Substitutions in a helical minibinder against a Nocardia cupin

The target is a cupin from Nocardia, possibly a single domain of the protein. The site considered here consists mostly of proline-rich loops, with a few strand residues alongside.

Target sequence: MTTNDDGGIEHALASALTKMAMPVVDARRLLGACSPFRDVEGRSPGSGTTVVGLPDDTAWEAPPGHPPGTFETVPILGSFLKPGFYVCYARWFPGWMSTPHSYLTDRQAIVVSGTWSVGAGTRIDLASTLPMTQGQYVIRKAGTPHYDGSLPDATEPAVFILFGYGPAIPILVDPTRPPYVQL

The binder is a 70-residue minibinder with two helices.

Starting sequence: SDSDEKFKKLKELTKIRQKELLEAFDNFEKAKENDDPNVEELEKKFVEAASAYLEVFYEINKHIRERRKQ

A model of the two together, with the target as the first chain:
Amino acid sequence: MTTNDDGGIEHALASALTKMAMPVVDARRLLGACSPFRDVEGRSPGSGTTVVGLPDDTAWEAPPGHPPGTFETVPILGSFLKPGFYVCYARWFPGWMSTPHSYLTDRQAIVVSGTWSVGAGTRIDLASTLPMTQGQYVIRKAGTPHYDGSLPDATEPAVFILFGYGPAIPILVDPTRPPYVQL
Amino acid sequence: SDSDEKFKKLKELTKIRQKELLEAFDNFEKAKENDDPNVEELEKKFVEAASAYLEVFYEINKHIRERRKQ
């Protein structure tokens, strides 16, 4: 039995990504399978416990400085603003996009629902963005400039899971401008 | 105006903090690669620089949001 340290959750997420890219589908264990189960608000569970939970609308929060209804997250494990492994849900609302940026560390994502429009490079070019949908993944290697969001004609938020090792420090291409833009 | 002057100062501070963060990160990464005995202290300096940068990062975004209300 492997210990359920930071590596165990990372491997489980990576395995789910691999299975979704293949025609084989199987049941998986994500962030909980234990008796008795509870919906527990815990981001760093203690030894010998299992935490189960589902995101709900009351858990979403905008990062400091972001307007409500643009980009919001729900922490699952750890915090992307602190050292250590993190997992969170994130969403972009239609018509909002991040400005070009990179991270100092690698960051991975899997699309949960909606259409997440992703771009590469240091200048936003909407025509060249890729529309990522449920089950598709993005790997952002450290230092790689990119931008991402939800186009104005989207009918629902783009929801995805973010994970990696924090702190996830955004390095903006232009650090004197906001980390978001309304399209 | 006072808002414009504060914004100008925040932009300059953001550039300074970002430069300091990138330098601290580089020092920490080199220390890891070289098994430097100071790696723990350099990690602490990197985390401190990251916190200082994030404070300014959020402050400038807050200021921009406040300007749009006016």
């Amino acid at each position: 039995m492997t210990t359920n340290d930071d590596g165990g959750i990372e491997h489980a997420l990576a395995s789910a990504l691999t299975k979704m890219a293949m025609p084989v589908v199987d049941a998986r264990r994500l962030l909980g399978a234990c008796s008795p189960f509870r919906d527990v608000e815990g981001r760093s569970p203690g030894s010998g416990t299992t935490v189960v939970g589902l995101p709900d609308d009351t858990a979403w929060e905008a990062p400091p400085g972001h307007p409500p209804g643009t980009f919001e997250t729900v922490p699952i494990l750890g915090s992307f603003l602190k050292p250590g492994f993190y997992v969170c849900y994130a969403r972009w609302f239609p018509g909002w996009m991040s400005t070009p940026h990179s991270y100092l560390t690698d960051r991975q994502a899997i699309v949960v629902s909606g259409t997440w429009s992703v771009g590469a490079g240091t200048r936003i070019d909407l025509a060249s963005t890729l529309p990522m949908t449920q089950g598709q993944y993005v790997i952002r290697k450290a230092g790689t400039p990119h931008y991402d969001g939800s186009l104005p004609d989207a009918t629902e938020p783009a929801v995805f899971i973010l994970f990696g090792y924090g702190p996830a420090i955004p390095i903006l291409v232009d650090p004197t401008r906001p980390p978001y833009v309304q399209l | 105006s006072d808002s414009d002057e504060k914004f100008k100062k925040l932009k300059e501070l953001t550039k300074i903090r970002q430069k300091e963060l990138l330098e601290a990160f580089d020092n920490f990464e080199k220390a890891k690669e070289n098994d430097d005995p100071n790696v723990e202290e350099l990690e602490k300096k990197f985390v401190e620089a990251a916190s200082a940068y994030l404070e300014v990062f959020y402050e400038i975004n807050k200021h921009i949001r406040e300007r749009r209300k006016q």

All structures and binding effects described here are computed rather than measured. Each trial makes substitutions in the template, the best design so far, and is compared with it. The starting design, which has no reliably predicted binding mode, is the first template.

Trial 1 substitutes F to I at position 25 (helix 1) and A to G at position 50 (helix 2). The predicted effect on binding is detrimental. Neither design docks reliably, so contacts offer no explanation, although glycine generally destabilizes helices.

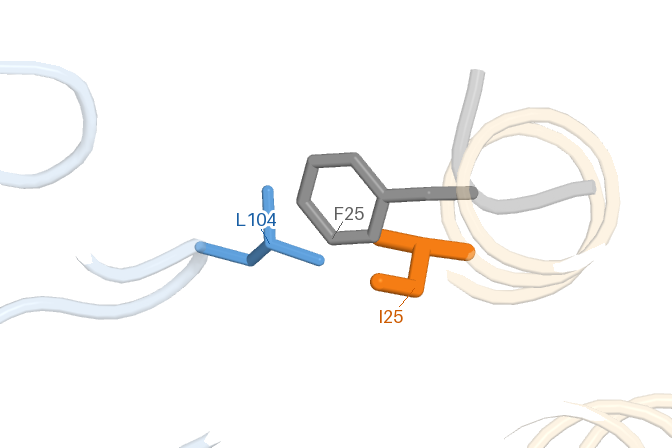
F to I at position 25 near target L104, with the old side chain gray, the new one orange and target residues blue. These views use one predicted model apiece and draw its polar contacts as dashes; the discussion ignores those that don't recur across predictions.

Trial 2 substitutes K to E at position 15 and F to L at position 25 (helix 1), and Y to F at position 58 (helix 2). The variant's predicted affinity sinks below the template's. Its placement remains uncertain, leaving the charge reversal and the two trimmed side chains without a structural interpretation.

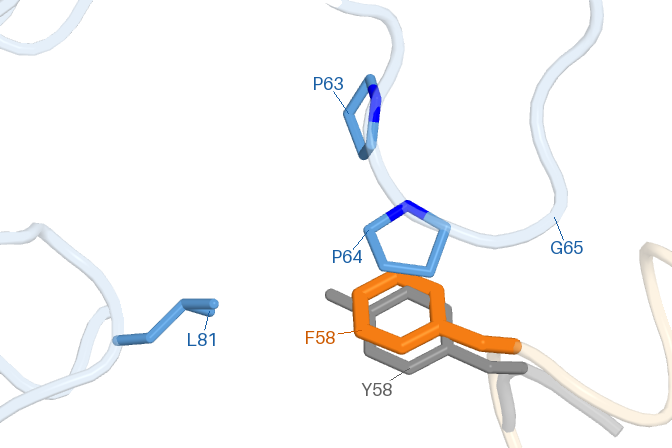
Y to F at position 58, with target P63, P64, G65 and L81.

Trial 3 substitutes F to W at position 25 and A to F at position 50. The change is predicted to be neutral for binding. Added aromatic bulk on both helices yields no defined interface, and the template stays.

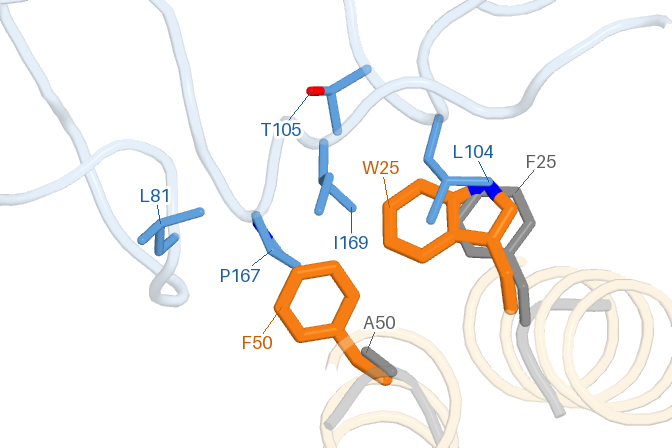
F to W at position 25 and A to F at position 50, with target L81, L104, P167 and I169.

Trial 4 substitutes F to V at position 7 (helix 1) and N to Q at position 61 (helix 2). The computed effect on binding is neutral. With a smaller hydrophobe and a longer amide, the binder still finds no settled position, and neither substitution is kept.

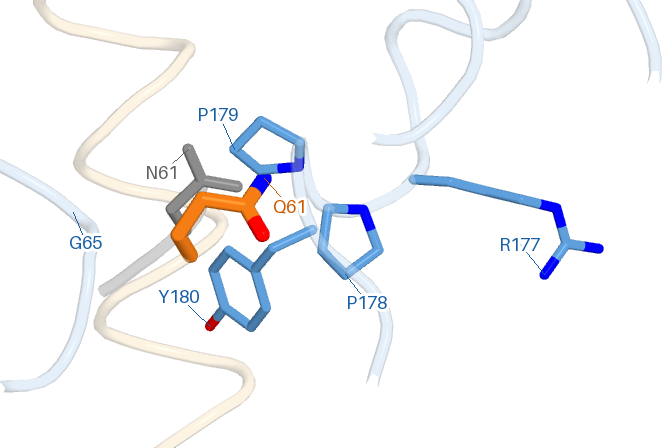
N to Q at position 61, with target G65 and R177 through Y180.

Trial 5 substitutes L to K at position 21 (helix 1) and again N to Q at position 61. Predicted affinity falls below the template's. Because the same glutamine appears in the neutral trial 4, the new charge at position 21 is the likelier cause, but no dependable contacts exist to check this.

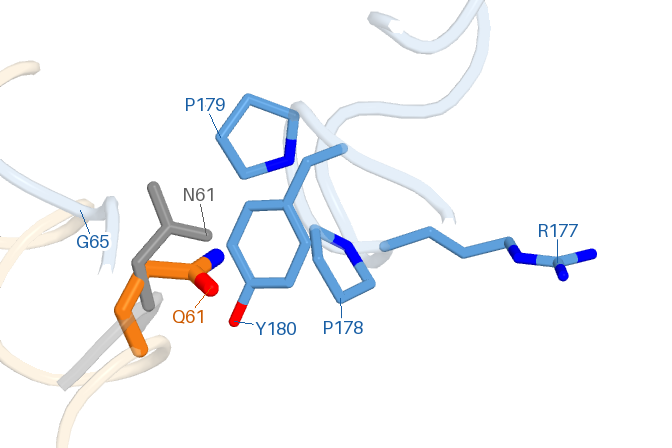
N to Q at position 61, shown with target G65, P178, P179 and Y180.

Trial 6 substitutes F to Y at position 46 and R to L at position 65, both in helix 2. The change helps predicted binding, and the variant becomes the template. A defined binding mode now emerges: binder L65 rests against target P67, while Y46 grazes target L104, P167 and I169. Leucine plausibly suits a nonpolar proline ring better than charged arginine does, though neither substitution is tested alone.

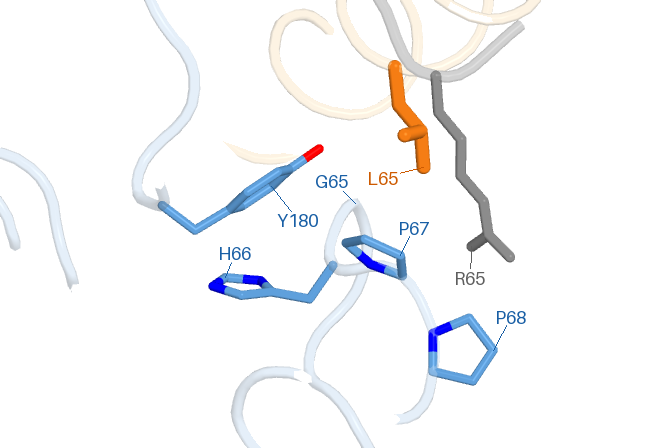
R to L at position 65, with target G65, H66, P67, P68 and Y180.

Trial 7 substitutes F to Q at position 7, L to N at position 21 and I to D at position 64 (helix 2). The modelled effect on binding is detrimental. Position 7 loses its faint contact with target T176. Binder L21 and I64 lie firmly against target L104 and P178, respectively, whereas their replacements only brush the surface. Polar groups appear to be poor partners for these hydrophobic patches.

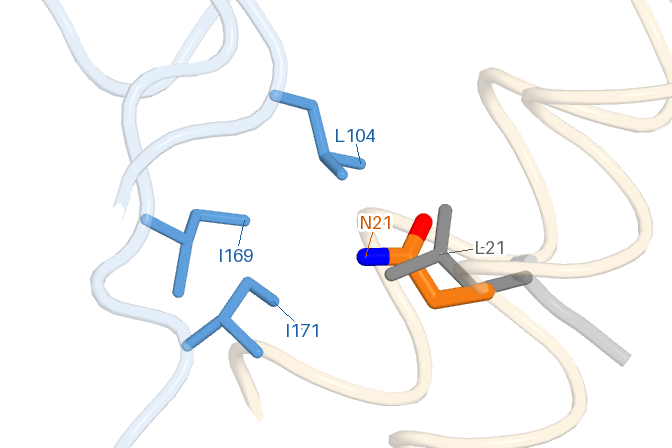
L to N at position 21, with target L104, I169 and I171.

Trial 8 substitutes V to L at position 47 (helix 2) and I to F at position 64. Predicted affinity rises above the template's, and both are carried forward. Binder L47 keeps the valine's contact with target P83 and also reaches P167. F64 extends from target P178 across T176 and R177. In helix 1, K15 now meets target T176, and Q18 meets P175 and hydrogen bonds to the L172 backbone. The larger hydrophobes may seat both helices more fully.

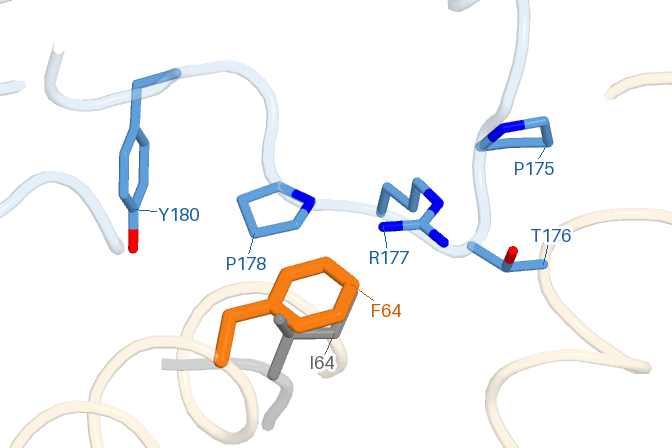
I to F at position 64, with target P175 through P178 and Y180.

Trial 9 substitutes K to I at position 11 (helix 1), F to Y at position 64 and R to L at position 68 (helix 2). The change is expected to hurt binding. Position 11 stays against target T176, and Y64 trades packing there for a backbone hydrogen bond. L68 contacts target Y180, giving up the arginine's contact with W96 and hydrogen bond to Q182. Binder T14, K15 and Q18 also lose interactions, suggesting a looser helix 1.

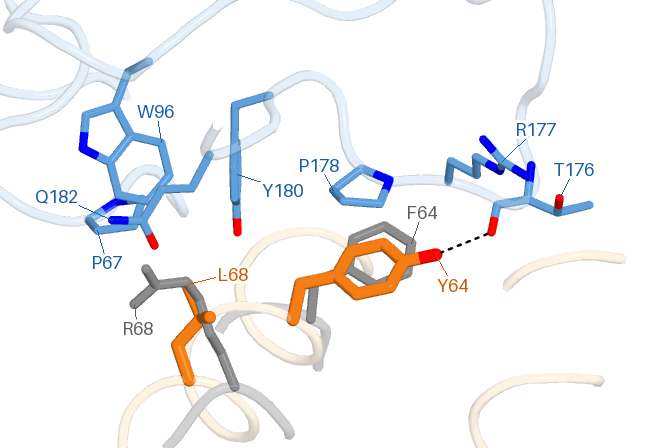
F to Y at position 64 and R to L at position 68, with target W96, T176 through P178, Y180 and Q182.

Trial 10 substitutes K to R at position 15 and F to Y at position 64. The predicted effect on binding is unfavorable. Position 15 shifts from target T176 to P175, and binder R68 loses its hydrogen bond to target Q182. Y64 hydrogen bonds to the backbone of target T176 and R177 but again stops packing against T176. These bonds may not repay the cost of stripping water from the hydroxyl, although tyrosine is never tried alone.

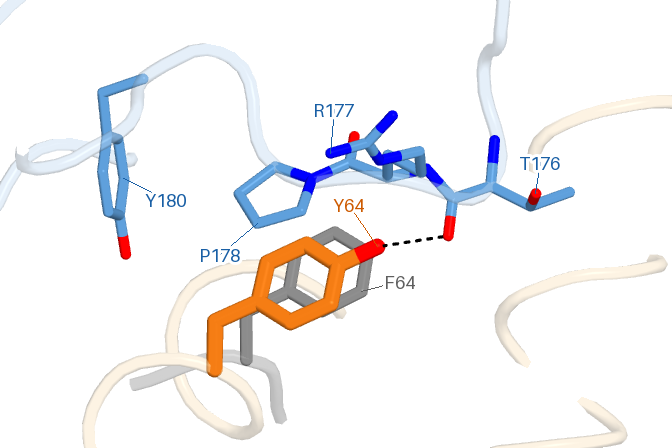
F to Y at position 64, with target T176, R177, P178 and Y180.

Trial 11 substitutes Q to R at position 18, N to V at position 61 and F to L at position 64. Predicted affinity sinks far below the template's. Binder R18 keeps the bond to the target L172 backbone but loses I171 and P175. V61 retains target G65 and P179, while L64 covers only P178. Binder K11, T14 and K15 also release target P175 and T176. Reduced coverage of this loop probably outweighs new contacts made by the binder's tyrosines.

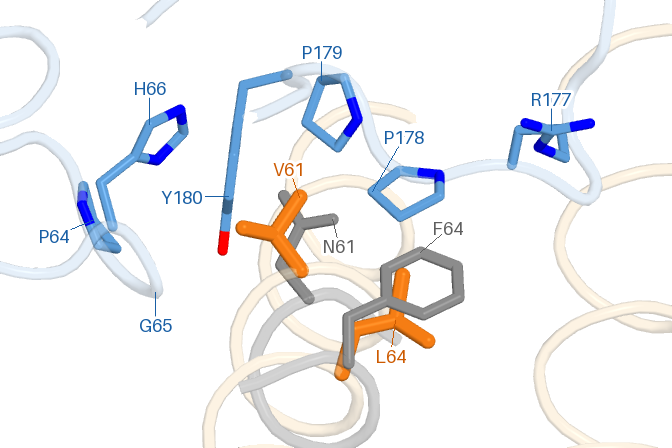
N to V at position 61 and F to L at position 64, with target P64 through H66 and R177 through Y180.

Trial 12 substitutes S to D at position 51 (helix 2) and Y to V at position 58. The change helps modelled binding, giving a new template. Position 51 has no persistent target partner before or after, valine contacts target P64 as tyrosine does, and the bond from binder R68 to target Q182 disappears. The contacts do not explain the gain, but they suggest that position 58 needs no ring.

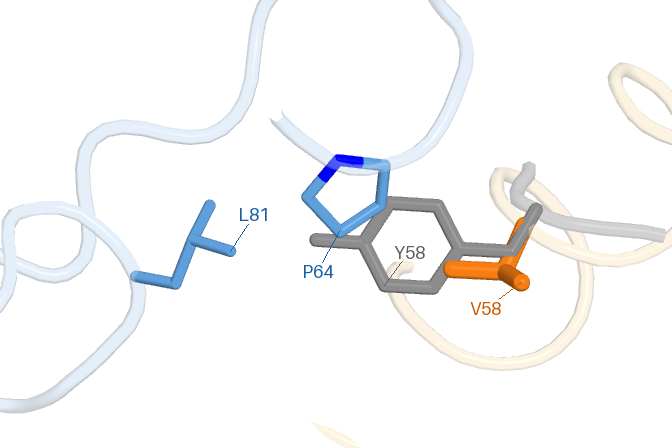
Y to V at position 58, with target P64 and L81.

Trial 13 substitutes E to D at position 48, L to Y at position 54 and I to L at position 60, all in helix 2. The computed effect on binding is favorable, and all three are kept. Position 48 stays clear of the target, position 60 still skims target P175 and T176, and binder K15 takes over from T14 against P175. Y54 shares the leucine's partners, target L81 and I169. Its broader ring may cover them better, but its contribution is not isolated.

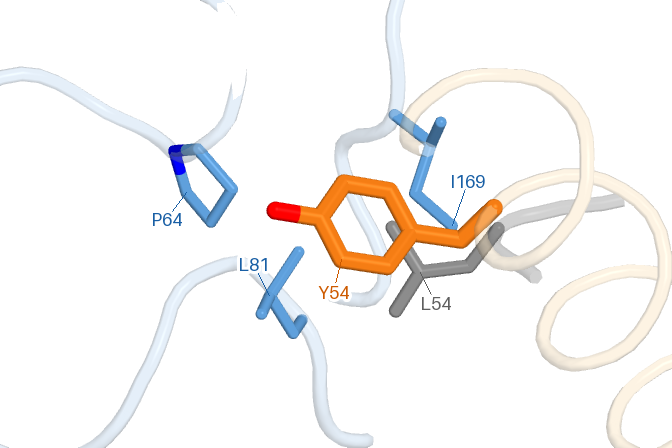
L to Y at position 54, with target P64, L81 and I169.

Trial 14 substitutes L to V at position 47 and N to D at position 61. Predicted affinity drops below the template's. The shorter V47 keeps target P83 but loses P167. D61 retains target G65 and P179 and adds a hydrogen bond to H66, and binder R68 regains its bond to Q182. However, binder K15 leaves target P175 and L22 leaves I171. Here too, added hydrogen bonds seem not to offset lost packing.

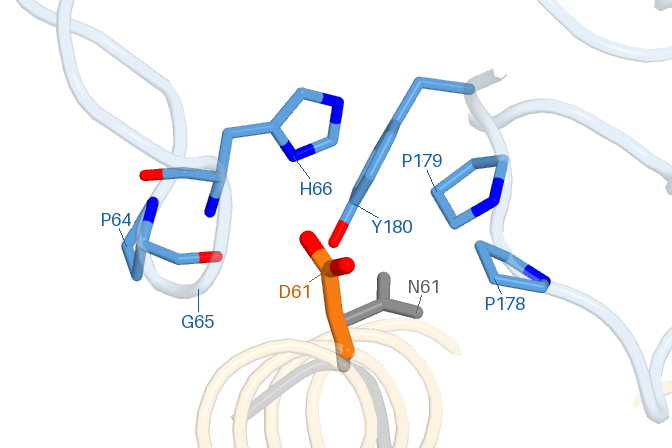
N to D at position 61, with target P64 through H66 and P178 through Y180.

Trial 15 substitutes T to W at position 14 and K to I at position 15, both in helix 1. The change is predicted to hurt binding severely. W14 lies against target L172 and P175, where threonine only grazes P175, but I15 loses the lysine's hold on P175 and T176. Binder Q18 loses P175 and its bond to the L172 backbone, and L22 loses I171. The bulky indole may crowd out its neighbors, or isoleucine may lack the necessary reach.

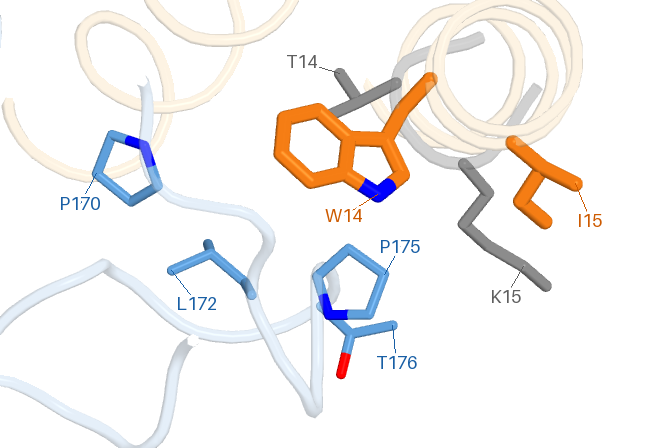
T to W at position 14 and K to I at position 15, with target P170, L172, P175 and T176.

The best design overall comes from trial 13 and accumulates the substitutions of trials 6, 8, 12 and 13. Its predicted binding is far better than the starting design's, and its interface is modelled with confidence.

Final sequence: SDSDEKFKKLKELTKIRQKELLEAFDNFEKAKENDDPNVEELEKKYLDAADAYYEVFVELNKHFLERRKQ

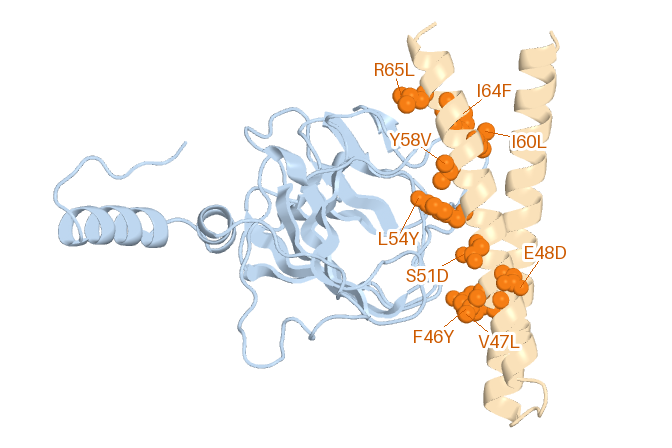
The final complex, with the target pale blue, the binder pale orange and side chains that differ from the start as orange spheres.

For this target, the predictions favor broad nonpolar coverage of the proline-rich loops. In helix 2, they favor leucine at 47 against target P83 and P167, phenylalanine at 64 across T176 to P178, and leucine at 65 against G65 and P67. Between positions 46 and 61, binder Y46 and A50 meet target P167; aromatic Y53, Y54 and F57 together cover L81, I169, P170, L172 and P179; and compact V58 and N61 fit against P64, G65 and P179. In helix 1, they favor hydrophobes at 21, 22 and 25 for target L104 and I171, long lysines at 11 and 15 along P175 and T176, and glutamine at 18, which combines packing with a bond to the L172 backbone.

Although every trial combines substitutions, the predictions argue against polar residues at 21, smaller or polar replacements for F64, shortening L47, and bulky or branched replacements at 14 and 15. They also disfavor gaining hydrogen bonds at the expense of packing, especially where helix 1 loosens from target I171 through T176.